A binder for thiamin pyrophosphokinase 1 from Strongyloididae faced a problem of mixed chemistry. The site set nonpolar side chains among polar groups, across helices and loops, so covering its greasy parts meant also compensating any polar atoms that lost their water. The structures and binding effects described here, however plausible, were computed and not measured.

Target sequence: MSKSILHILPWINNSDQTVAIWLNSPVNEKNDIKLYSHIWNNAILRYCTDGSSNLVAKYQDEYNLKDPNYIVGDFDSITEYSRNYFKNKSQFIHAPNQDFTDFSKVLHQITLNSLFPNINKILALGGLSGRFDHSLASLNSILMFQKSISEEQIKTYLIDENNLITITSASETIVKITPNMDNLTGKCGYIPIMQEKTVVTTEGYKWNLENEEIFFGGLISTSNEIEKDVLLIKSNQPIILYFEIKK

The starting design was a helical minibinder of 92 residues that could not be placed reliably on the target.

Starting sequence: SGDWKGASKEEALKDAKVFAKRFKEKELIAEALEEMAALDDEEEIVEVFRKYAKKLKKKGEELEVFFIFLFALSFIDDEELKERVLEIFRER

In silico complex, binder last:
Amino acid sequence: MSKSILHILPWINNSDQTVAIWLNSPVNEKNDIKLYSHIWNNAILRYCTDGSSNLVAKYQDEYNLKDPNYIVGDFDSITEYSRNYFKNKSQFIHAPNQDFTDFSKVLHQITLNSLFPNINKILALGGLSGRFDHSLASLNSILMFQKSISEEQIKTYLIDENNLITITSASETIVKITPNMDNLTGKCGYIPIMQEKTVVTTEGYKWNLENEEIFFGGLISTSNEIEKDVLLIKSNQPIILYFEIKK
Amino acid sequence: SGDWKGASKEEALKDAKVFAKRFKEKELIAEALEEMAALDDEEEIVEVFRKYAKKLKKKGEELEVFFIFLFALSFIDDEELKERVLEIFRER
């Protein structure tokens, strides 16, 4: 039996152990990227995919964004402007393999960084918008990454302007809510992701389960609510934890 | 950075073992690193890499295979052997 403790707002503490990844997501309307800029600027390491470097260049002055440390990709989507803009500011890492998503390529590169032994959080910005199959691919990248990493050592989160998602790796997960509830609407859920039978016991939600199977085609917990200061999730399989971010 | 070129084998092994602790198959990785670091013969290093890459691939651990691949390459100067290591890495 393994245990994990999550702080609900992972960007609030341990910035010297946090890697930020800016994923290339479409930005179809003016988005308030204040949360992204906060996470980005406080992280010890900042990675872009080649397309997301265009976004950082675009918003850098307005939001005082720090330079990416690394820009990773095959460089087919970075503009000539952004390439010249970051030429002397960021290290470009050529990763042309088409068998891996950009997110997986960045996760790979993080394991090669000299700071990797000290990293305990990876916060991926923008991986939940645009094409839905890309969002599913990002979840799969987290599963594959956590499969290779010792349990409980590194937590990986997908963060959009409205969404915070992580995938559990321990049989018991404790989520500490306070003091940072002001950034959350309170809406949440827990969703199965594995092919194997998933059985959960939860406490602290408005609607809890006791030794109950969850699966697509049956019971899943969506539109749930945070009720207590601490959530307890016991599960025999990795599951998705979802929290809605207040805008 | 996970780049051990220019380091002594003892320094590289010590550093790589710190990284290895972050992986699920840390014991297999440590064995691979120790065996490779103990060898001077580049051909023998390639064969140790082949042995452990195969074990890790059976477990579906591509990230860990890549890690020991980079460690192996740091001690190989022969271009033909570097190509052999890459070929082994790419095998299914």

## Candidate 1: position 1

Summary for p.Ser1Asn, at the binder's N-terminus: a neutral change in predicted binding. Asn1 only grazed target Tyr70, Leu112 and Ser114, probably too lightly to matter. The starting design remained the incumbent, the best so far and the basis for the next candidate.

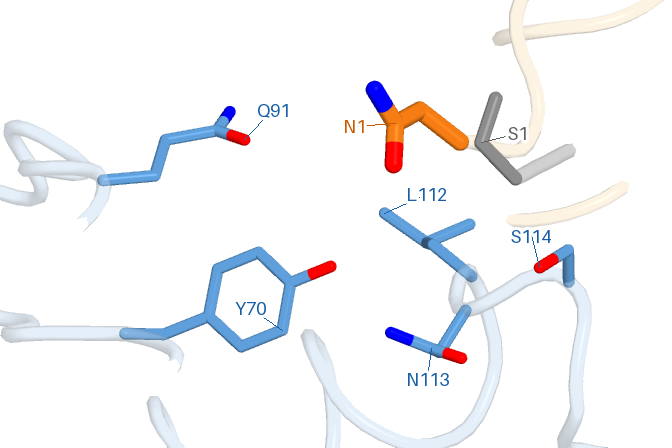
The p.Ser1Asn substitution, with the old side chain gray, the new one orange, and target residues including Tyr70, Leu112 and Ser114 blue. Dashes in these pictures mark polar contacts in a single prediction; the description keeps to bonds found in a majority of the models.

## Candidate 2: positions 1 and 22

The pairing of p.Ser1Glu with p.Arg22Tyr, in helix 1, was expected to weaken the complex. Neither this candidate nor the incumbent had a dependable pose, so contacts could not explain the loss. Both substitutions were dropped.

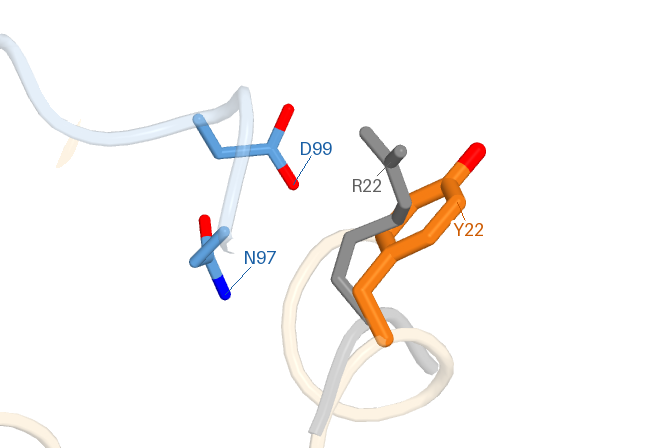
The p.Arg22Tyr substitution with target Asn97 and Asp99, the old binder laid onto the new pose.

## Candidate 3: positions 1 and 22 again

As a result of p.Ser1Trp and p.Arg22Tyr, predicted affinity decreased. Placement was again uncertain, and the incumbent stayed. The loss of the binder's charged Arg22, shared with the previous candidate, was a plausible cause but was never tested alone.

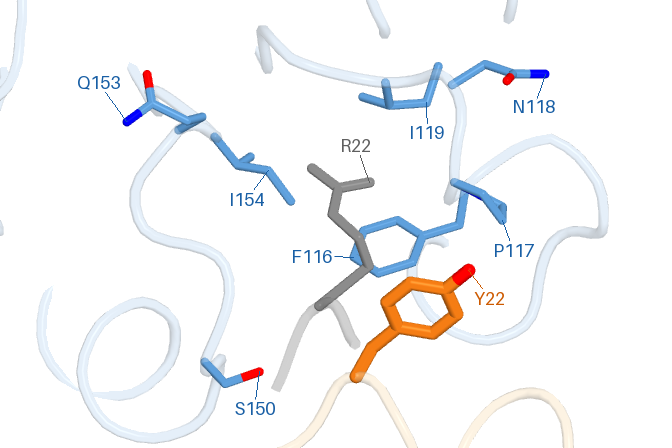
The p.Arg22Tyr substitution with target residues including Phe116, Pro117, Ile119 and Gln153.

## Candidate 4: positions 59 and 66

Together, p.Lys59Ser in helix 3 and p.Phe66Leu in helix 4 amounted to a predicted improvement. A credible pose emerged, with Leu66 resting against target His108 and Ser59 making no lasting contact. The smaller leucine may have fitted where a ring did not, although removing the lysine's charge could also have contributed. Both were carried forward.

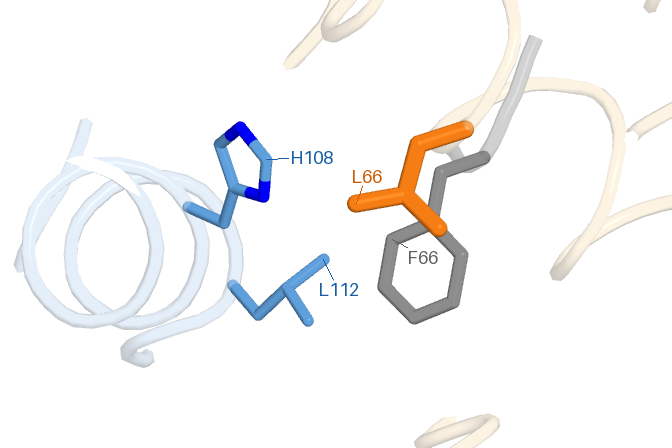
The p.Phe66Leu substitution with target His108 and Leu112.

## Candidate 5: position 61

The loop substitution p.Glu61Gln was expected to strengthen the complex. Glu61 had merely brushed target Lys147 and Ser148, whereas Gln61 hydrogen-bonded to the Lys147 backbone. Binder Glu64 also gained a hydrogen bond to target Ser148. An amide can donate to a backbone carbonyl while a carboxylate cannot, which probably explained the gain. Gln61 was kept.

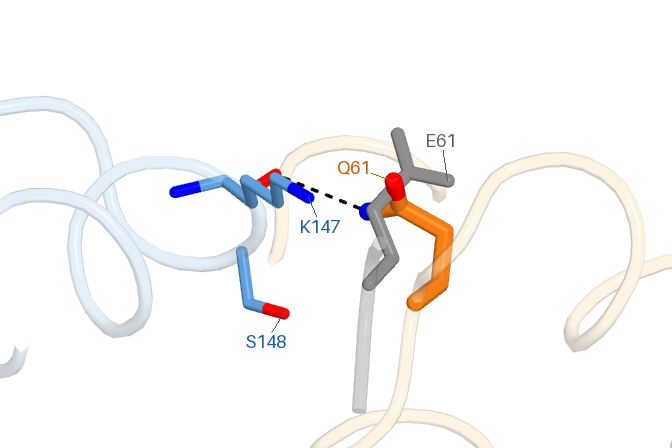
The p.Glu61Gln substitution with target Lys147 and Ser148.

## Candidate 6: positions 23 and 61

With the loop substitutions p.Phe23Leu and p.Gln61Trp, computed affinity fell sharply. In the incumbent, Phe23 lay against target Phe116, Ser148 and Ile149, and Gln61 held the backbone of target Lys147. The candidate had no reliable pose. Lost aromatic packing, a bulky indole replacing the amide, or both could have been responsible, and neither substitution was retained.

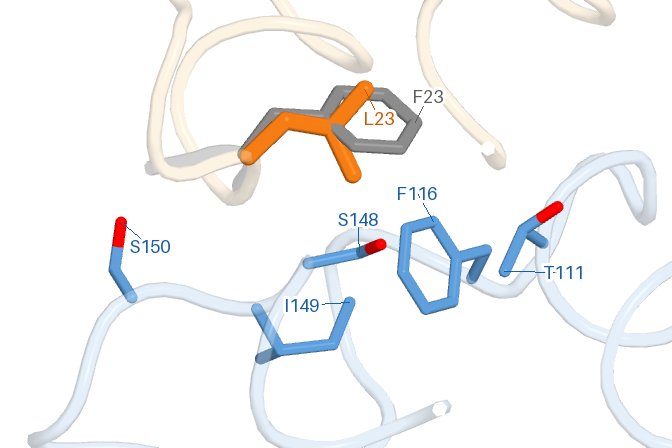
The p.Phe23Leu substitution with target residues including Phe116, Ser148 and Ile149.

## Candidate 7: positions 19 and 22

Summary for p.Phe19Tyr with p.Arg22Phe, both in helix 1: a large predicted setback. Binder Phe19 had covered target Asn113, Ser114, Phe116 and Pro117. Arg22 had hydrogen-bonded to target Gln153 and to the backbone of Phe116, Pro117 and Ile119. A phenyl ring could not supply those bonds, and the added hydroxyl at position 19 may have been hard to accommodate. The pose became uncertain, and the incumbent stood.

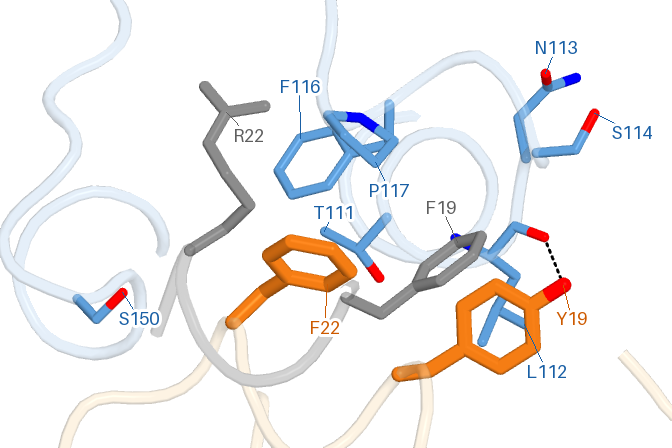
The p.Arg22Phe and p.Phe19Tyr substitutions with target residues including Asn113, Ser114, Phe116 and Pro117.

## Candidate 8: positions 1 and 63

The combination of p.Ser1Met with p.Leu63Phe, in helix 4, was expected to leave the complex about as stable as before. Met1, like serine, only skimmed the target. Phe63 kept the leucine's contacts with target His108, Phe145 and Ser148 and reached Leu107 and Thr111 as well. The wider footprint brought no evident benefit, and the pair was set aside.

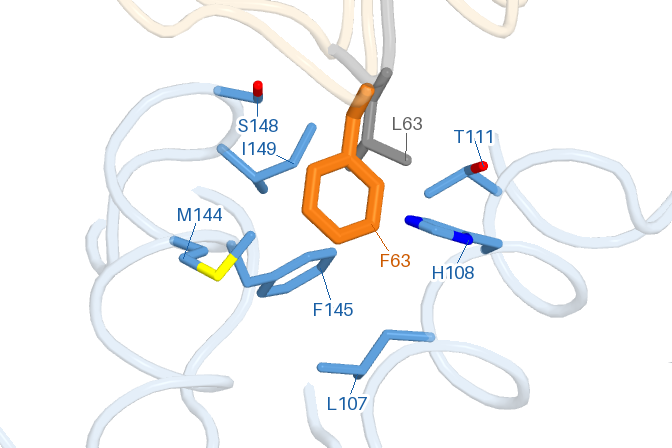
The p.Leu63Phe substitution with target residues including Leu107, His108, Thr111 and Phe145.

## Candidate 9: position 66

After p.Leu66Ile in helix 4, modelled affinity held. In the incumbent, Leu66 made only glancing contact with target His108 and Leu112. Ile66 settled against His108, and binder Gly2 gained a main-chain hydrogen bond with target Leu112. The two aliphatic isomers nevertheless appeared to serve about equally, and Leu66 stayed.

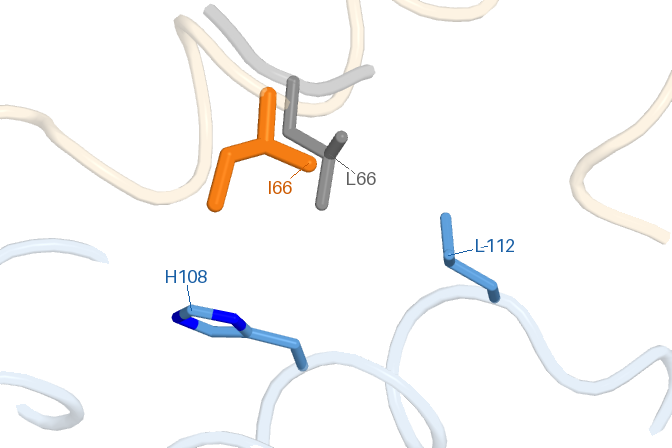
The p.Leu66Ile substitution with target His108 and Leu112.

## Candidate 10: positions 19 and 64

Jointly, p.Phe19Val in helix 1 and p.Glu64Gln in helix 4 were a severe predicted setback. No trustworthy pose remained. Valine may have been too short to reach the target loop around Phe116, and its branching suits helices poorly. The amide at position 64 may also have disturbed the hydrogen bond that Glu64 made to target Ser148. The effects could not be separated, and both substitutions were discarded.

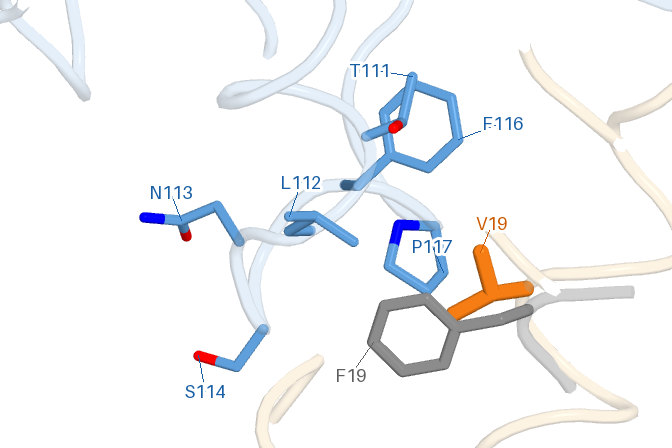
The p.Phe19Val substitution with target residues including Leu112, Phe116 and Pro117.

## Candidate 11: positions 63 and 70

In helix 4, p.Leu63Phe and p.Leu70Glu were together expected to strengthen the complex. Leu70 had leaned on target Leu112. Glu70 preserved that contact while lying against target His108 and hydrogen-bonding to it. Compared with leucine, Phe63 additionally reached target Ser104, Leu107 and Met144, and its backbone bonded to Ser148.

Elsewhere, the backbone at binder Arg22 and Phe23 gained hydrogen bonds to target Ser150, while binder Lys24 lost some packing. Because Phe63 had brought no gain alongside Met1, the pairing of carboxylate and imidazole seemed the likelier cause, though Glu70 was not tested alone. Both substitutions entered the incumbent.

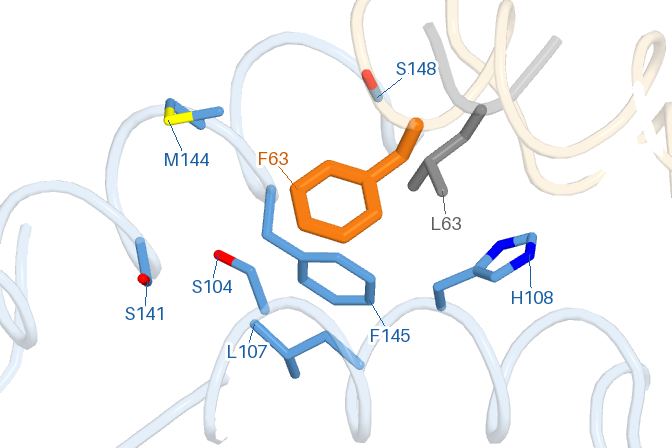
The p.Leu63Phe substitution with target residues including Ser104, Leu107, His108, Met144 and Phe145.

## Candidate 12: position 61

As a result of the loop substitution p.Gln61Ile, predicted affinity decreased. Ile61 found no persistent partner, and binder Glu62 lost its contact with target Met144. A hydrocarbon side chain could not replace the hydrogen bond to the backbone of target Lys147, which supported the inference that the amide mattered. Gln61 remained.

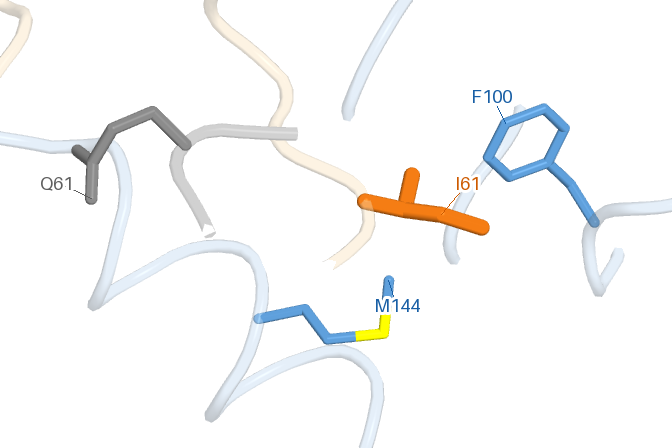
The p.Gln61Ile substitution with target Phe100 and Met144, the old binder laid onto the new pose.

## Candidate 13: position 19

Summary for p.Phe19Leu in helix 1: a predicted improvement. Phe19 had spread over target Thr111 to Ser114, Phe116 and Pro117, whereas Leu19 met only Leu112, Phe116 and Pro117. Binder Val18, Phe23 and Phe63 also lost some packing, so the contacts did not explain the gain. Leucine may simply have fitted with less strain, and it was adopted.

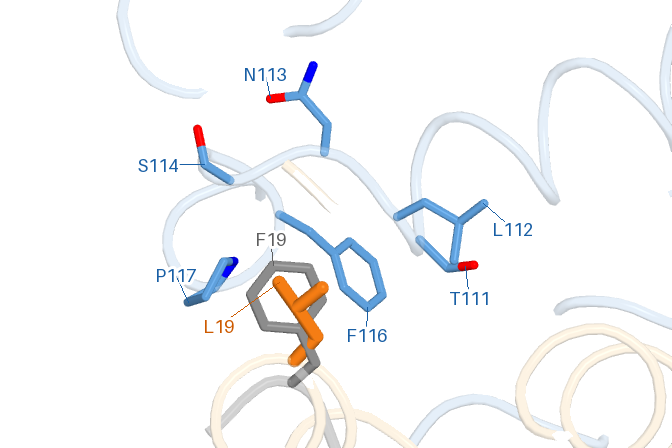
The p.Phe19Leu substitution with target residues including Leu112, Phe116 and Pro117.

## Candidate 14: position 3

In the N-terminal loop, p.Asp3His was expected to tighten the complex. Asp3 had made no sustained contact, but His3 lay against target Leu112 and hydrogen-bonded to its backbone. Imidazole offers both a flat face and polar nitrogens, which probably helped tether the loop. His3 was carried forward.

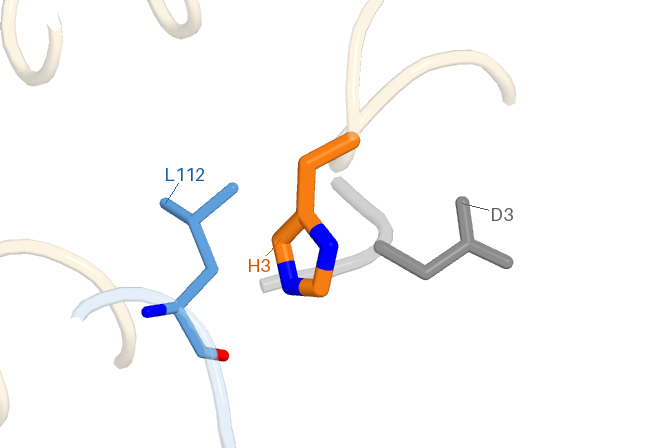
The p.Asp3His substitution with target Leu112.

## Candidate 15: positions 24 and 89

With p.Lys24Tyr in a loop and p.Phe89Val in helix 5, computed affinity increased. Tyr24 gave up the lysine's hydrogen bond to the backbone of target Gln146 and its contact with Ile149, but bonded to Ser150 and kept the main-chain pairing with Ser148. Val89, like the phenylalanine before it, touched target Phe100.

The backbone of binder Arg22 exchanged target Ser150 for Gln153 as a partner, and binder Phe63 lost its bond to target Ser148. Neither substitution could be credited separately, and both were kept.

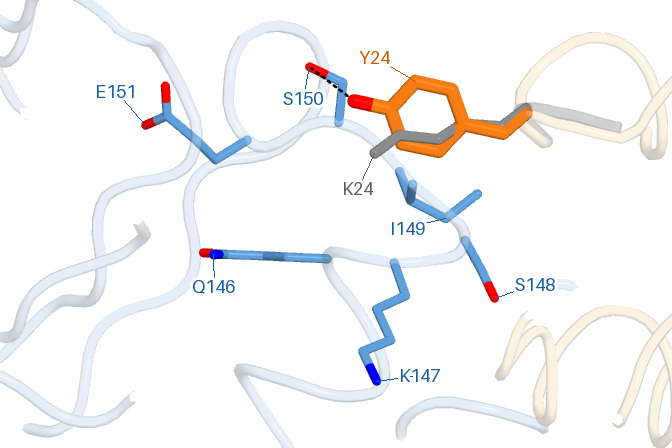
The p.Lys24Tyr substitution with target Gln146 through Glu151.

## The resulting design

Candidate 15 was the best overall, with a confidently modelled interface and predicted binding far better than that of the start. It carried p.Asp3His, p.Phe19Leu, p.Lys24Tyr, p.Lys59Ser, p.Glu61Gln, p.Leu63Phe, p.Phe66Leu, p.Leu70Glu and p.Phe89Val.

Final sequence: SGHWKGASKEEALKDAKVLAKRFYEKELIAEALEEMAALDDEEEIVEVFRKYAKKLKKSGQEFEVLFIFEFALSFIDDEELKERVLEIVRER

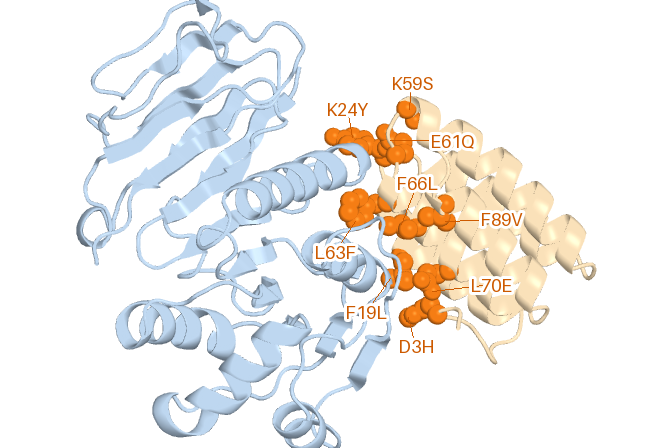
The whole final complex, with the target pale blue, the binder pale orange, and side chains that differ from the start as orange spheres.

## What the site favored

The predictions favored hydrogen bonds to the target's backbone, combined with moderately sized nonpolar packing. Single substitutions gave the clearest evidence: a glutamine at binder position 61 for the backbone of target Lys147, a histidine at 3 for target Leu112, and a leucine at 19 against target Leu112, Phe116 and Pro117.

Paired substitutions gave less direct support to an arginine at 22 for the target loop from Phe116 to Ile119, and to glutamates at 64 and 70 for target Ser148 and His108, respectively. Aromatic rings at binder positions 23, 24 and 63 supplied packing, and either leucine or isoleucine served at 66. Binder Arg90, never varied, formed a salt bridge with target Asp99.

The predictions argued against acidic or hydrophobic side chains at 61 and aromatic ones at 22. Tyrosine or valine at 19, leucine at 23 and glutamine at 64 also warranted caution, though each appeared only in a pair. Position 1 offered no evident gain, and a broader footprint alone was no guarantee of stronger predicted binding.